The target is ferrous iron transport protein A from Gammaproteobacteria.

Target sequence: MIKAVFSLLPNILAKLSSSKNQTTIQNRQVKKLYNAELSRMYTIENVASNDPKMNDFLFTLGCFKGQQVTLISHLSGNYVIAVKDARYSIDADLAKAIILV

Starting nanobody, numbered sequentially along the chain: QVQLVESGGGSVQAGGSLRLSCAASGTTLSDNVVGWFRQAPGKEREGVAALNASRGRTYYADSVKGRFTVSLDNAKNTVYLQMNSLKPEDTALYYCAAREPPEGGVTGYDEKIYWGQGTQVTVSA

Modelled complex:
């Protein structure tokens, strides 16, 4: 019984390796504005979009590395954020592009 | 119909200063968010500074904070970028950009940004 359990450790490690990929995906989701805690001030680590127009647009809102942002509310795919006391309603694609520390 | 024209670029030694200008026609810059962007050879365009005059807000990238200052001359409809303590890594093509703020909020990134032609800044070591 005990030896059989220890003999299965390599299979557990293989499952942990697969779970590592899933855990990494979940950790990325926690560090984005779209799934941030409400009313908590975060610092933007990066704007991670491969669309240059989206990155340029977010810069004009003050959403870029080193700036602070707060998620005020999230309703029906609209995210109300605060940046330097200005409030904006952004869509999910924009909220997913903002990576938080 | 909106036109932005940058000027004031040039070559300067490290530690020097330059002042870029962006004159606008077809829009009133005090009703816009006006930004300065730059693109160095082989790099993606990056935001440098922005001014939202109607909300009294300025933004600066960390790499230029304390060295660059954005300002608006409303009478001339011209925005400036004062660049002090220039470094070789500031070498880039500098663009002025303007975006009208959306009324009631922003729901996407399809808002039009108007761009100038760019002015070259070269900082030698």
């Amino acid at each position: 019984m005990i030896k059989a359990v220890f003999s299965l450790l390599p299979n557990i490690l293989a499952k942990l390796s697969s779970s590592k990929n899933q855990t990494t995906i979940q950790n990325r989701q926690v560090k984005k504005l779209y799934n941030a805690e409400l009313s908590r001030m975060y610092t933007i680590e990066n704007v991670a979009s491969n669309d240059p127009k989206m990155n340029d647009f977010l810069f004009t809102l003050g959403c870029f590395k080193g700036q602070q942002v707060t998620l005020i509310s999230h309703l029906s795919g609209n995210y109300v954020i605060a940046v330097k006391d200005a409030r904006y309603s952004i869509d999910a694609d924009l909220a997913k592009a903002i990576i938080l520390v | 119909q909106v036109q932005l024209v940058e000027s004031g670029g040039g070559s300067v030694q490290a530690g020097g200063s330059l002042r870029l200008s962006c004159a606008a026609s077809g829009t009133t810059l005090s009703d816009n968010v006006v930004g300065w962007f730059r693109q160095a050879p082989g790099k993606e365009r990056e935001g440098v500074a922005a001014l939202n005059a109607s909300r009294g807000r300025t933004y600066y990238a960390d790499s230029v904070k304390g060295r660059f200052t954005v300002s608006l001359d409303n009478a001339k409809n011209t925005v400036y970028l004062q660049m002090n303590s220039l470094k070789p890594e500031d070498t880039a093509l500098y663009y002025c950009a303007a975006r009208e703020p959306p009324e009631g909020g922003v729901t996407g990134y399809d808002e039009k940004i108007y761009w100038g032609q760019g002015t070259q800044v070269t900082v030698s070591a």

All structures and binding outcomes described here were computed, and none was measured.

The first candidate carried R99→D + Y109→S, both in CDR3, and predicted affinity fell sharply. In the starting design, R99 lay against the target's helical F57 and hydrogen-bonded to T60. Y109 hydrogen-bonded to target D51 and touched K53, M54, F57 and L94. The model could not place the mutant reliably, perhaps because short polar side chains left this largely nonpolar surface uncovered. The starting nanobody remained the working design.

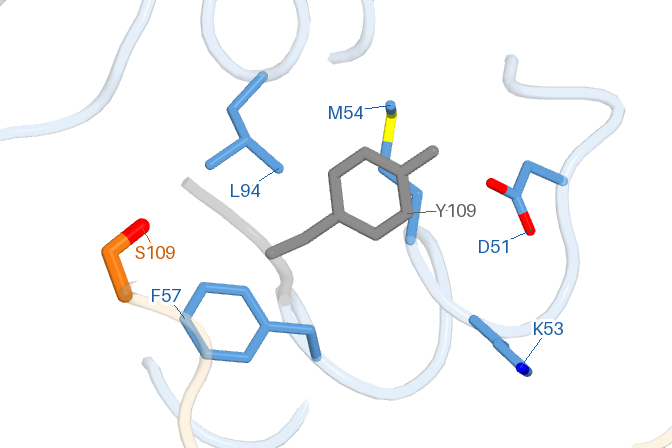
Y109→S overlaid on the starting pose near target D51, K53, M54, F57 and L94, with the old side chain gray, the new one orange and target residues blue. Throughout, dashed lines are the polar contacts of just the one model drawn; a bond that most other predictions lack is treated as absent in the text.

With R57→Y + G108→F, computed binding was essentially unchanged. In CDR2, R57 had hydrogen-bonded to the backbone of target K84, whereas tyrosine rested against K84 and A86. In CDR3, phenylalanine only grazed the target, as glycine had. New packing may have offset the lost hydrogen bond, and neither mutation was kept.

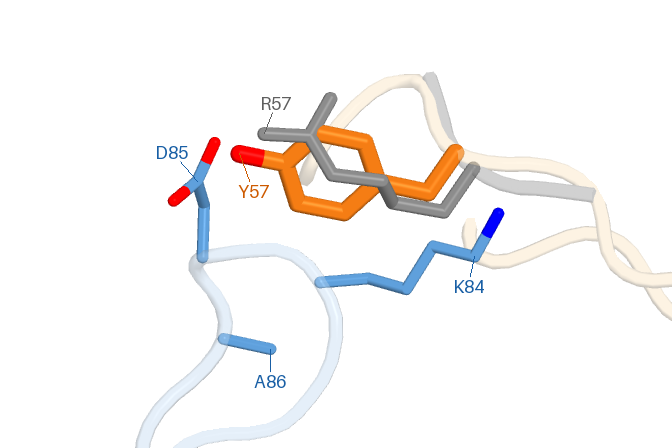
R57→Y beside target K84, D85 and A86.

R55→Y + G108→D also left predicted affinity about level. Tyrosine at CDR2 position 55 settled against target D85 and A86, where arginine had only brushed R87 and Y88. Binder N52 gained a hydrogen bond to target Y88, while D108 stayed peripheral. The added contacts brought no net benefit, and the working design stood.

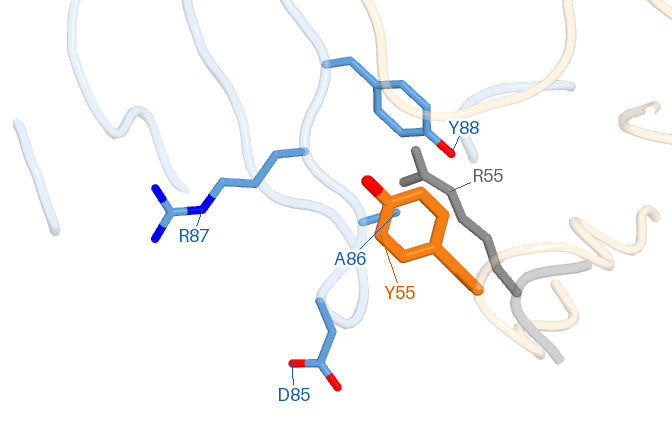
R55→Y near target D85, A86, R87 and Y88.

The candidate V106→H + Y109→M was about as likely to bind as the working design, by the model. In CDR3, histidine gave up valine's contact with I90 on a target strand. Methionine lost the hydrogen bond to target D51 but still covered K53, M54, F57 and L94, and binder R99 gained a hydrogen bond to the target's T60 backbone. Nonpolar coverage seemed to matter more at 109 than the tyrosine hydroxyl. The pair was not adopted.

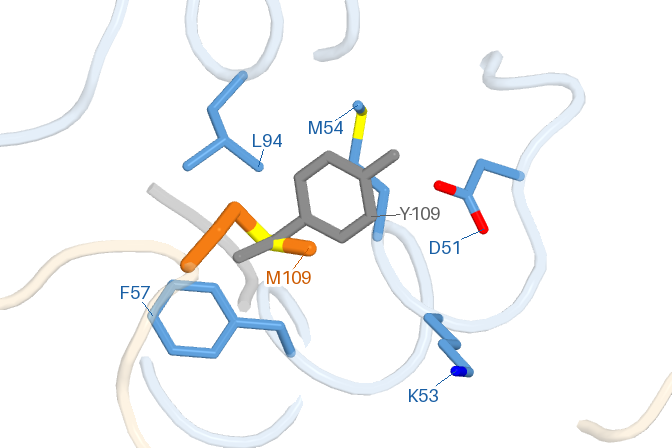
Y109→M among target D51, K53, M54, F57 and L94.

Y59→S + Y109→I gave a poorer predicted binder. Y59 in CDR2 had spanned target L61, G62, F64 and K84, but serine reached only F64. Isoleucine at 109 kept M54 and L94 while losing D51, K53 and F57. Either shrunken footprint could have caused the decline.

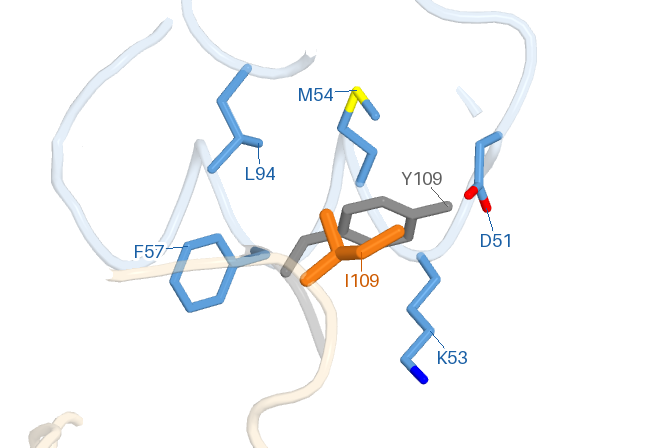
Y109→I with target D51, K53, M54, F57 and L94.

After R99→N + G108→D, computed binding went down steeply, and no dependable complex emerged. D108 had been tolerated in an earlier candidate, so suspicion fell on position 99. Asparagine can form hydrogen bonds, but it was probably too short to lie along target F57 and reach T60 as arginine did.

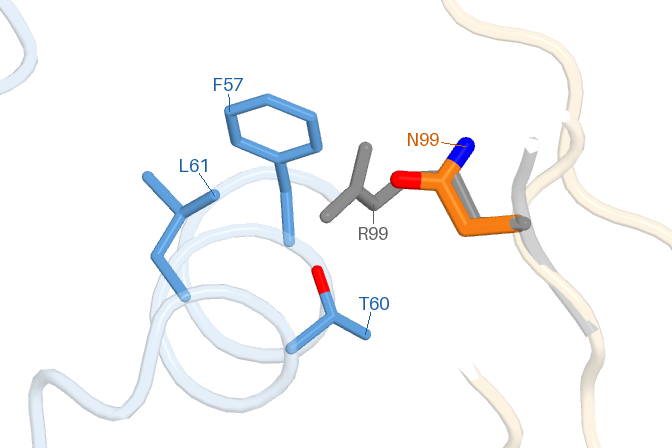
R99→N overlaid on the earlier pose beside target F57, T60 and L61.

R57→Y + Y59→R made the nanobody much less likely to bind, by the model. Its position on the target became uncertain, so no new contacts could be read. Both original residues had engaged target K84, and Y57 had been tolerated before. A plausible explanation was that R59 put a positive charge beside that lysine.

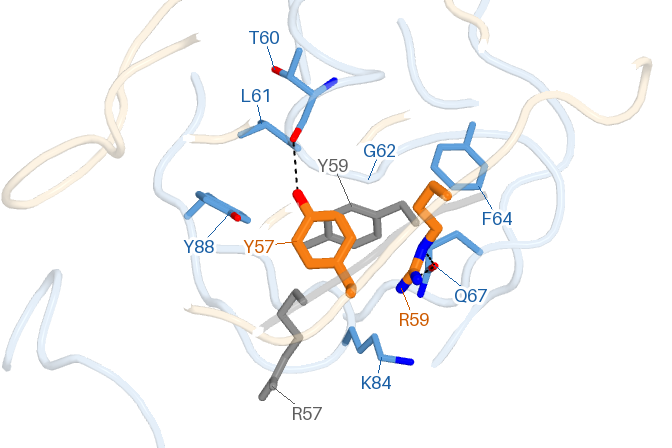
Y59→R and R57→Y near target L61, G62, F64 and K84.

Predicted affinity decreased with V33→A + G108→D. V33 in CDR1 had sat against target T60, which alanine scarcely reached, and D108 made no lasting contact. Binder T107 also lost its backbone hydrogen bond to target S89, and I113 lost contact with target D56. Given the earlier tolerance of D108, the smaller residue at 33 was the likelier cause.

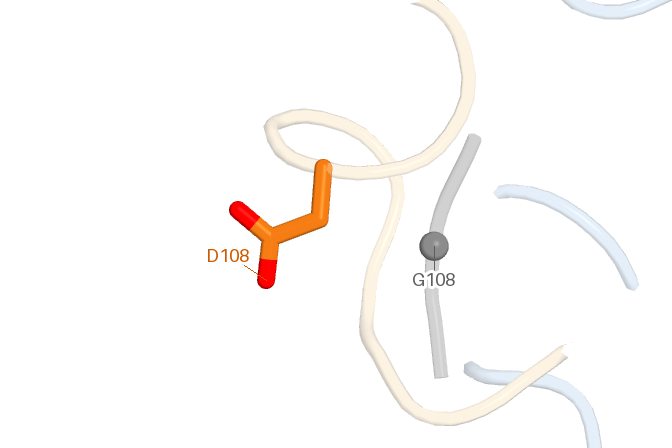
G108→D with the old binder overlaid on the new pose and no target residue close enough to draw.

With Y59→D + Y109→W, predicted affinity rose. Aspartate gave up tyrosine's contacts with target L61 and G62 but kept F64 and formed a salt bridge with K84, supplying a complementary charge that serine and arginine could not. Tryptophan lost the hydrogen bond to target D51 yet spread its broad ring over D51, K53, M54, F57 and L94. Binder R57 gained hydrogen bonds to the backbone of target L61 and V83, though its charge now sat near K84. The mutations could not be credited separately, and both entered the working design.

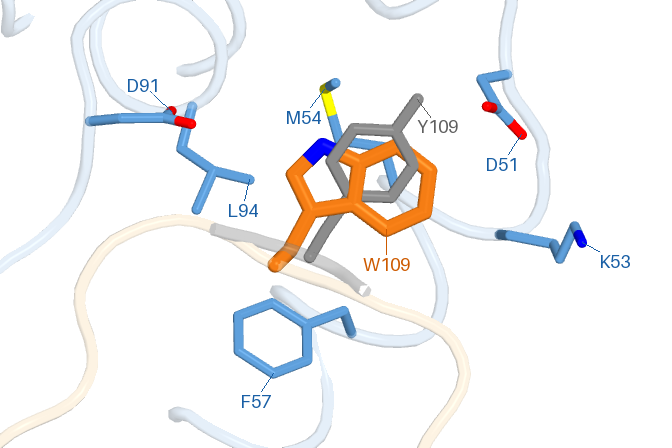
Y109→W against target D51, K53, M54, F57, D91 and L94.

The single mutation R99→Q produced a far poorer predicted binder, for which the model found no trustworthy arrangement. In the working design, R99 lay against target F57 and hydrogen-bonded to both the side chain and backbone of T60. This candidate isolated the arginine's importance: even a fairly long polar replacement failed, presumably lacking the reach and the flat, charged guanidinium group.

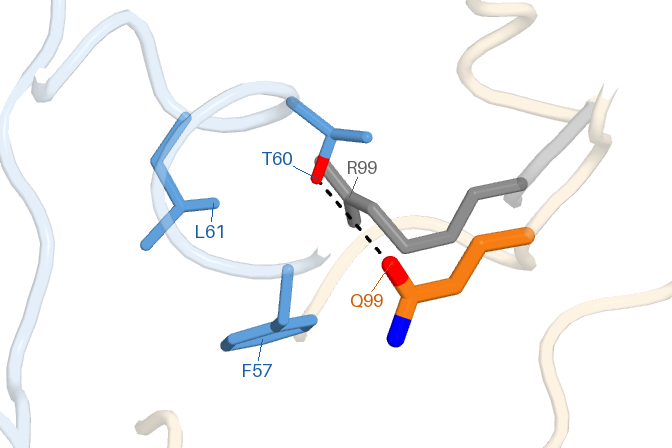
R99→Q beside target F57, T60 and L61.

Computed binding went down with R55→M + G108→I. Methionine preserved the contact that R55 now made with target A86, and isoleucine only skimmed target F57. Binder T107 gained contact with target I90, while R57 lost its hydrogen bond to the target's L61 backbone. These small shifts did not clearly explain the result.

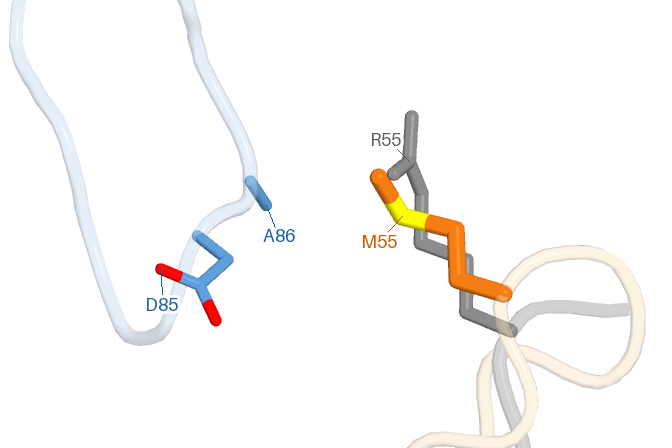
R55→M next to target D85 and A86.

V33→A + P102→G was less likely to bind than the working design, by the model. Alanine again fell short of target T60, while CDR3 position 102 had no persistent contact before or after. Binder W109 lost target D51, though R57 and V106 gained contacts with the target's strand. The repeated decline suggested that valine's bulk was useful at 33, although glycine may also have loosened CDR3.

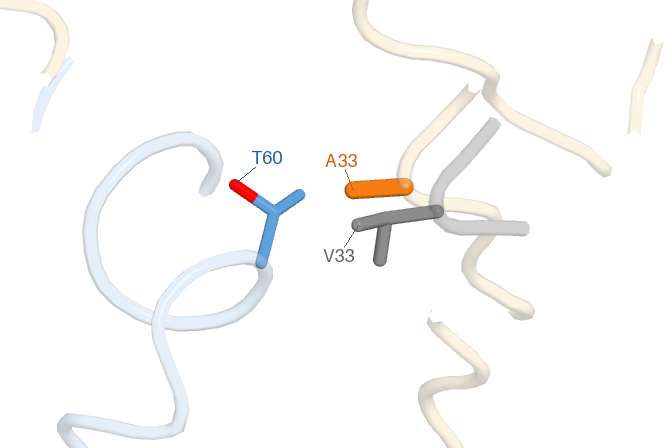
V33→A facing target T60.

For A50→G + E111→M, predicted affinity fell. The methyl group of A50 in CDR2 had met the target's helical F59, a contact that glycine almost entirely lost. In CDR3, methionine reached target F57, where glutamate had only brushed K53. Any benefit there may have been outweighed by the gap left beside F59.

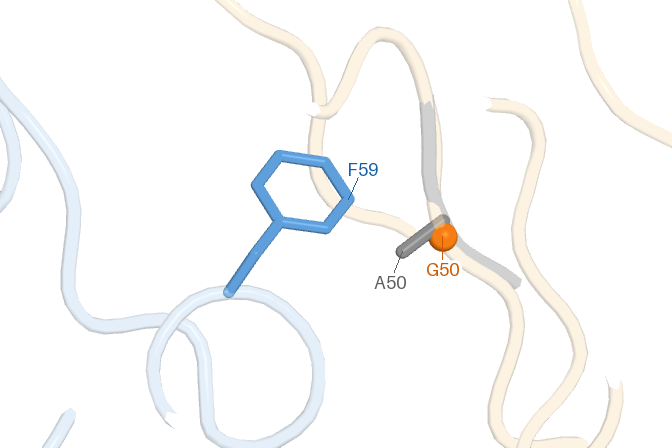
A50→G facing target F59.

R55→G + G104→R decreased predicted affinity greatly. Glycine at 55 lost the contact with target A86, and CDR3 position 104 had no steady partner as either glycine or arginine. The contacts hardly accounted for so large a drop. Adding a glycine to one loop and removing one from another may have disturbed their shapes.

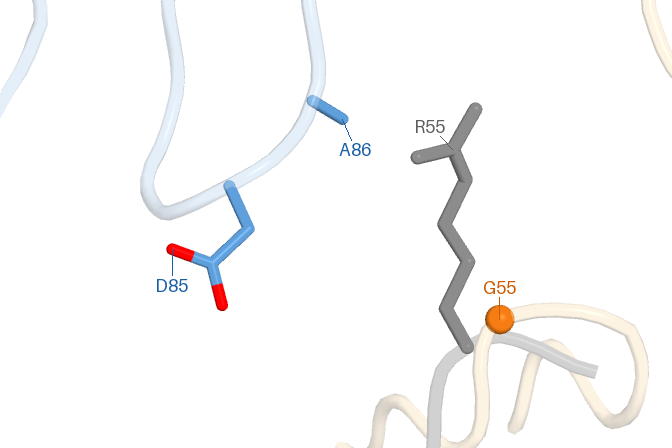
R55→G near target D85 and A86.

With R57→Y + G104→E, computed binding went down markedly. Tyrosine still touched target K84 but lost arginine's hydrogen bonds to the L61 and V83 backbone, and binder T58 lost its backbone hydrogen bond to K84. Although Y57 had been tolerated in the starting design, arginine may have mattered more alongside D59. E104 found no partner, and poor predictions with either charge there hinted that CDR3 needed glycine's flexibility.

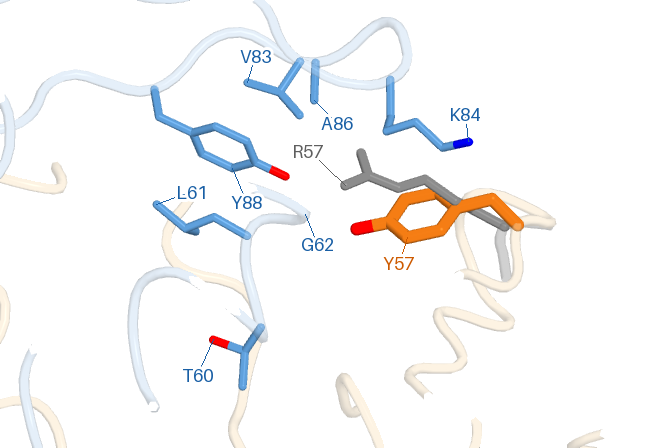
R57→Y among target L61, V83, K84, A86 and Y88.

R55→Y + R99→D was a much poorer predicted binder and could not be positioned with confidence. Y55 had been tolerated earlier, whereas every replacement of R99 had left the complex unresolved. Losing the arginine's hold on target F57 and T60 was therefore the probable cause.

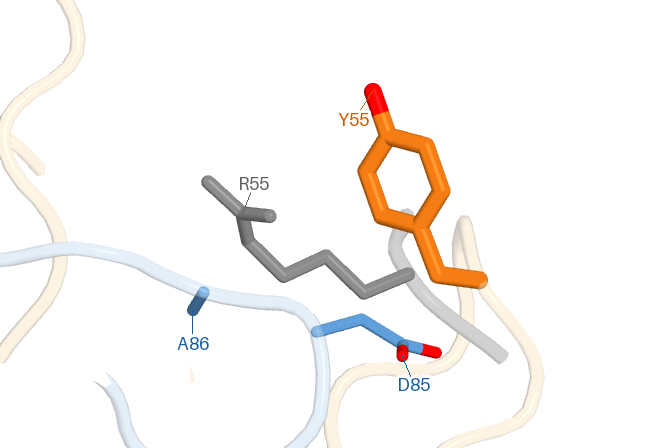
R55→Y overlaid on the earlier pose near target D85 and A86.

I113→L increased predicted affinity. Isoleucine at this CDR3 position had touched target D56 and F57, while leucine kept only D56, so the contacts did not explain the gain. Moving the side-chain branch away from the backbone may have eased the loop's fit against the helix. L113 joined the working design.

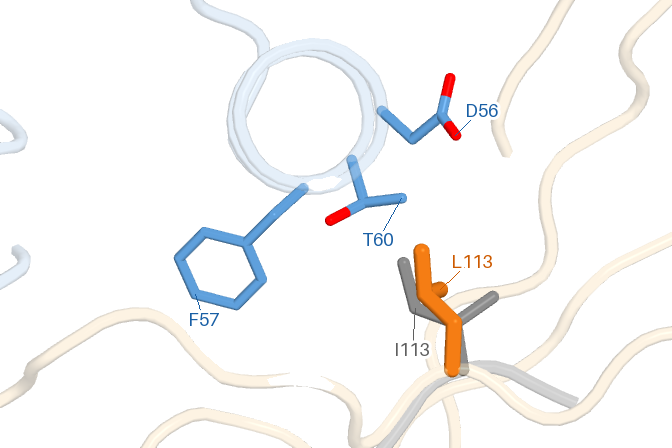
I113→L beside target D56, F57 and T60.

With G105→T + V106→L, computed binding went up. In the working design, both CDR3 residues had merely grazed target S89. Threonine hydrogen-bonded to target N78 and S89 and lay against D91. Leucine reached between the target's helix and strand, touching F57, L61, Y88 and I90, while its backbone hydrogen-bonded to that of S89. The pair appeared to match polar groups on the strand and fill the nonpolar space beside it, though neither mutation was tested alone. Both were kept.

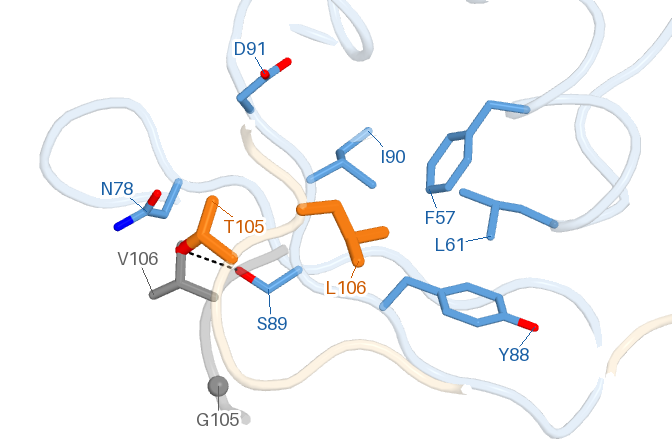
V106→L and G105→T among target F57, L61, N78, Y88, S89, I90 and D91, with the old binder overlaid on the new pose.

That candidate was the best overall, carrying Y59→D + G105→T + V106→L + Y109→W + I113→L. Its predicted affinity was far above that of the starting nanobody, and its interface was modelled with confidence.

Final sequence: QVQLVESGGGSVQAGGSLRLSCAASGTTLSDNVVGWFRQAPGKEREGVAALNASRGRTDYADSVKGRFTVSLDNAKNTVYLQMNSLKPEDTALYYCAAREPPEGTLTGWDEKLYWGQGTQVTVSA

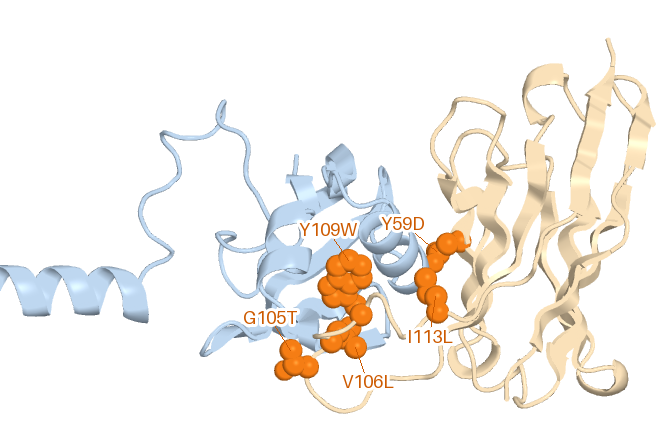
The final complex, with the target pale blue, the binder pale orange and side chains that differ from the start as orange spheres.

The predictions favored a binder that held both the target helix around F57 and the neighboring strand. The best-supported requirement was arginine at binder position 99, against target F57 and T60. Position 109 suited a large, mostly nonpolar side chain covering target K53, M54, F57 and L94, with tryptophan in the best design. Binder V33 and A50 supplied close contacts with target T60 and F59, and leucine was preferred to isoleucine at 113. The framework residues F37, R45 and W115 met target D56, R45 through a salt bridge, but were never varied.

Along the target's strand, the model favored the small hydrogen-bonding T105 together with the hydrophobic L106. Near target K84 it favored an acidic residue at binder position 59, with R57 bonding to the nearby target backbone. The predictions argued against replacing R99 and, less directly, against shrinking 33 or 50, putting a positive charge at 59, or placing a charged residue at 104. No side chain tried at 108 brought a predicted benefit. Most of these preferences came from paired mutations, and only R99 and L113 were supported by single changes.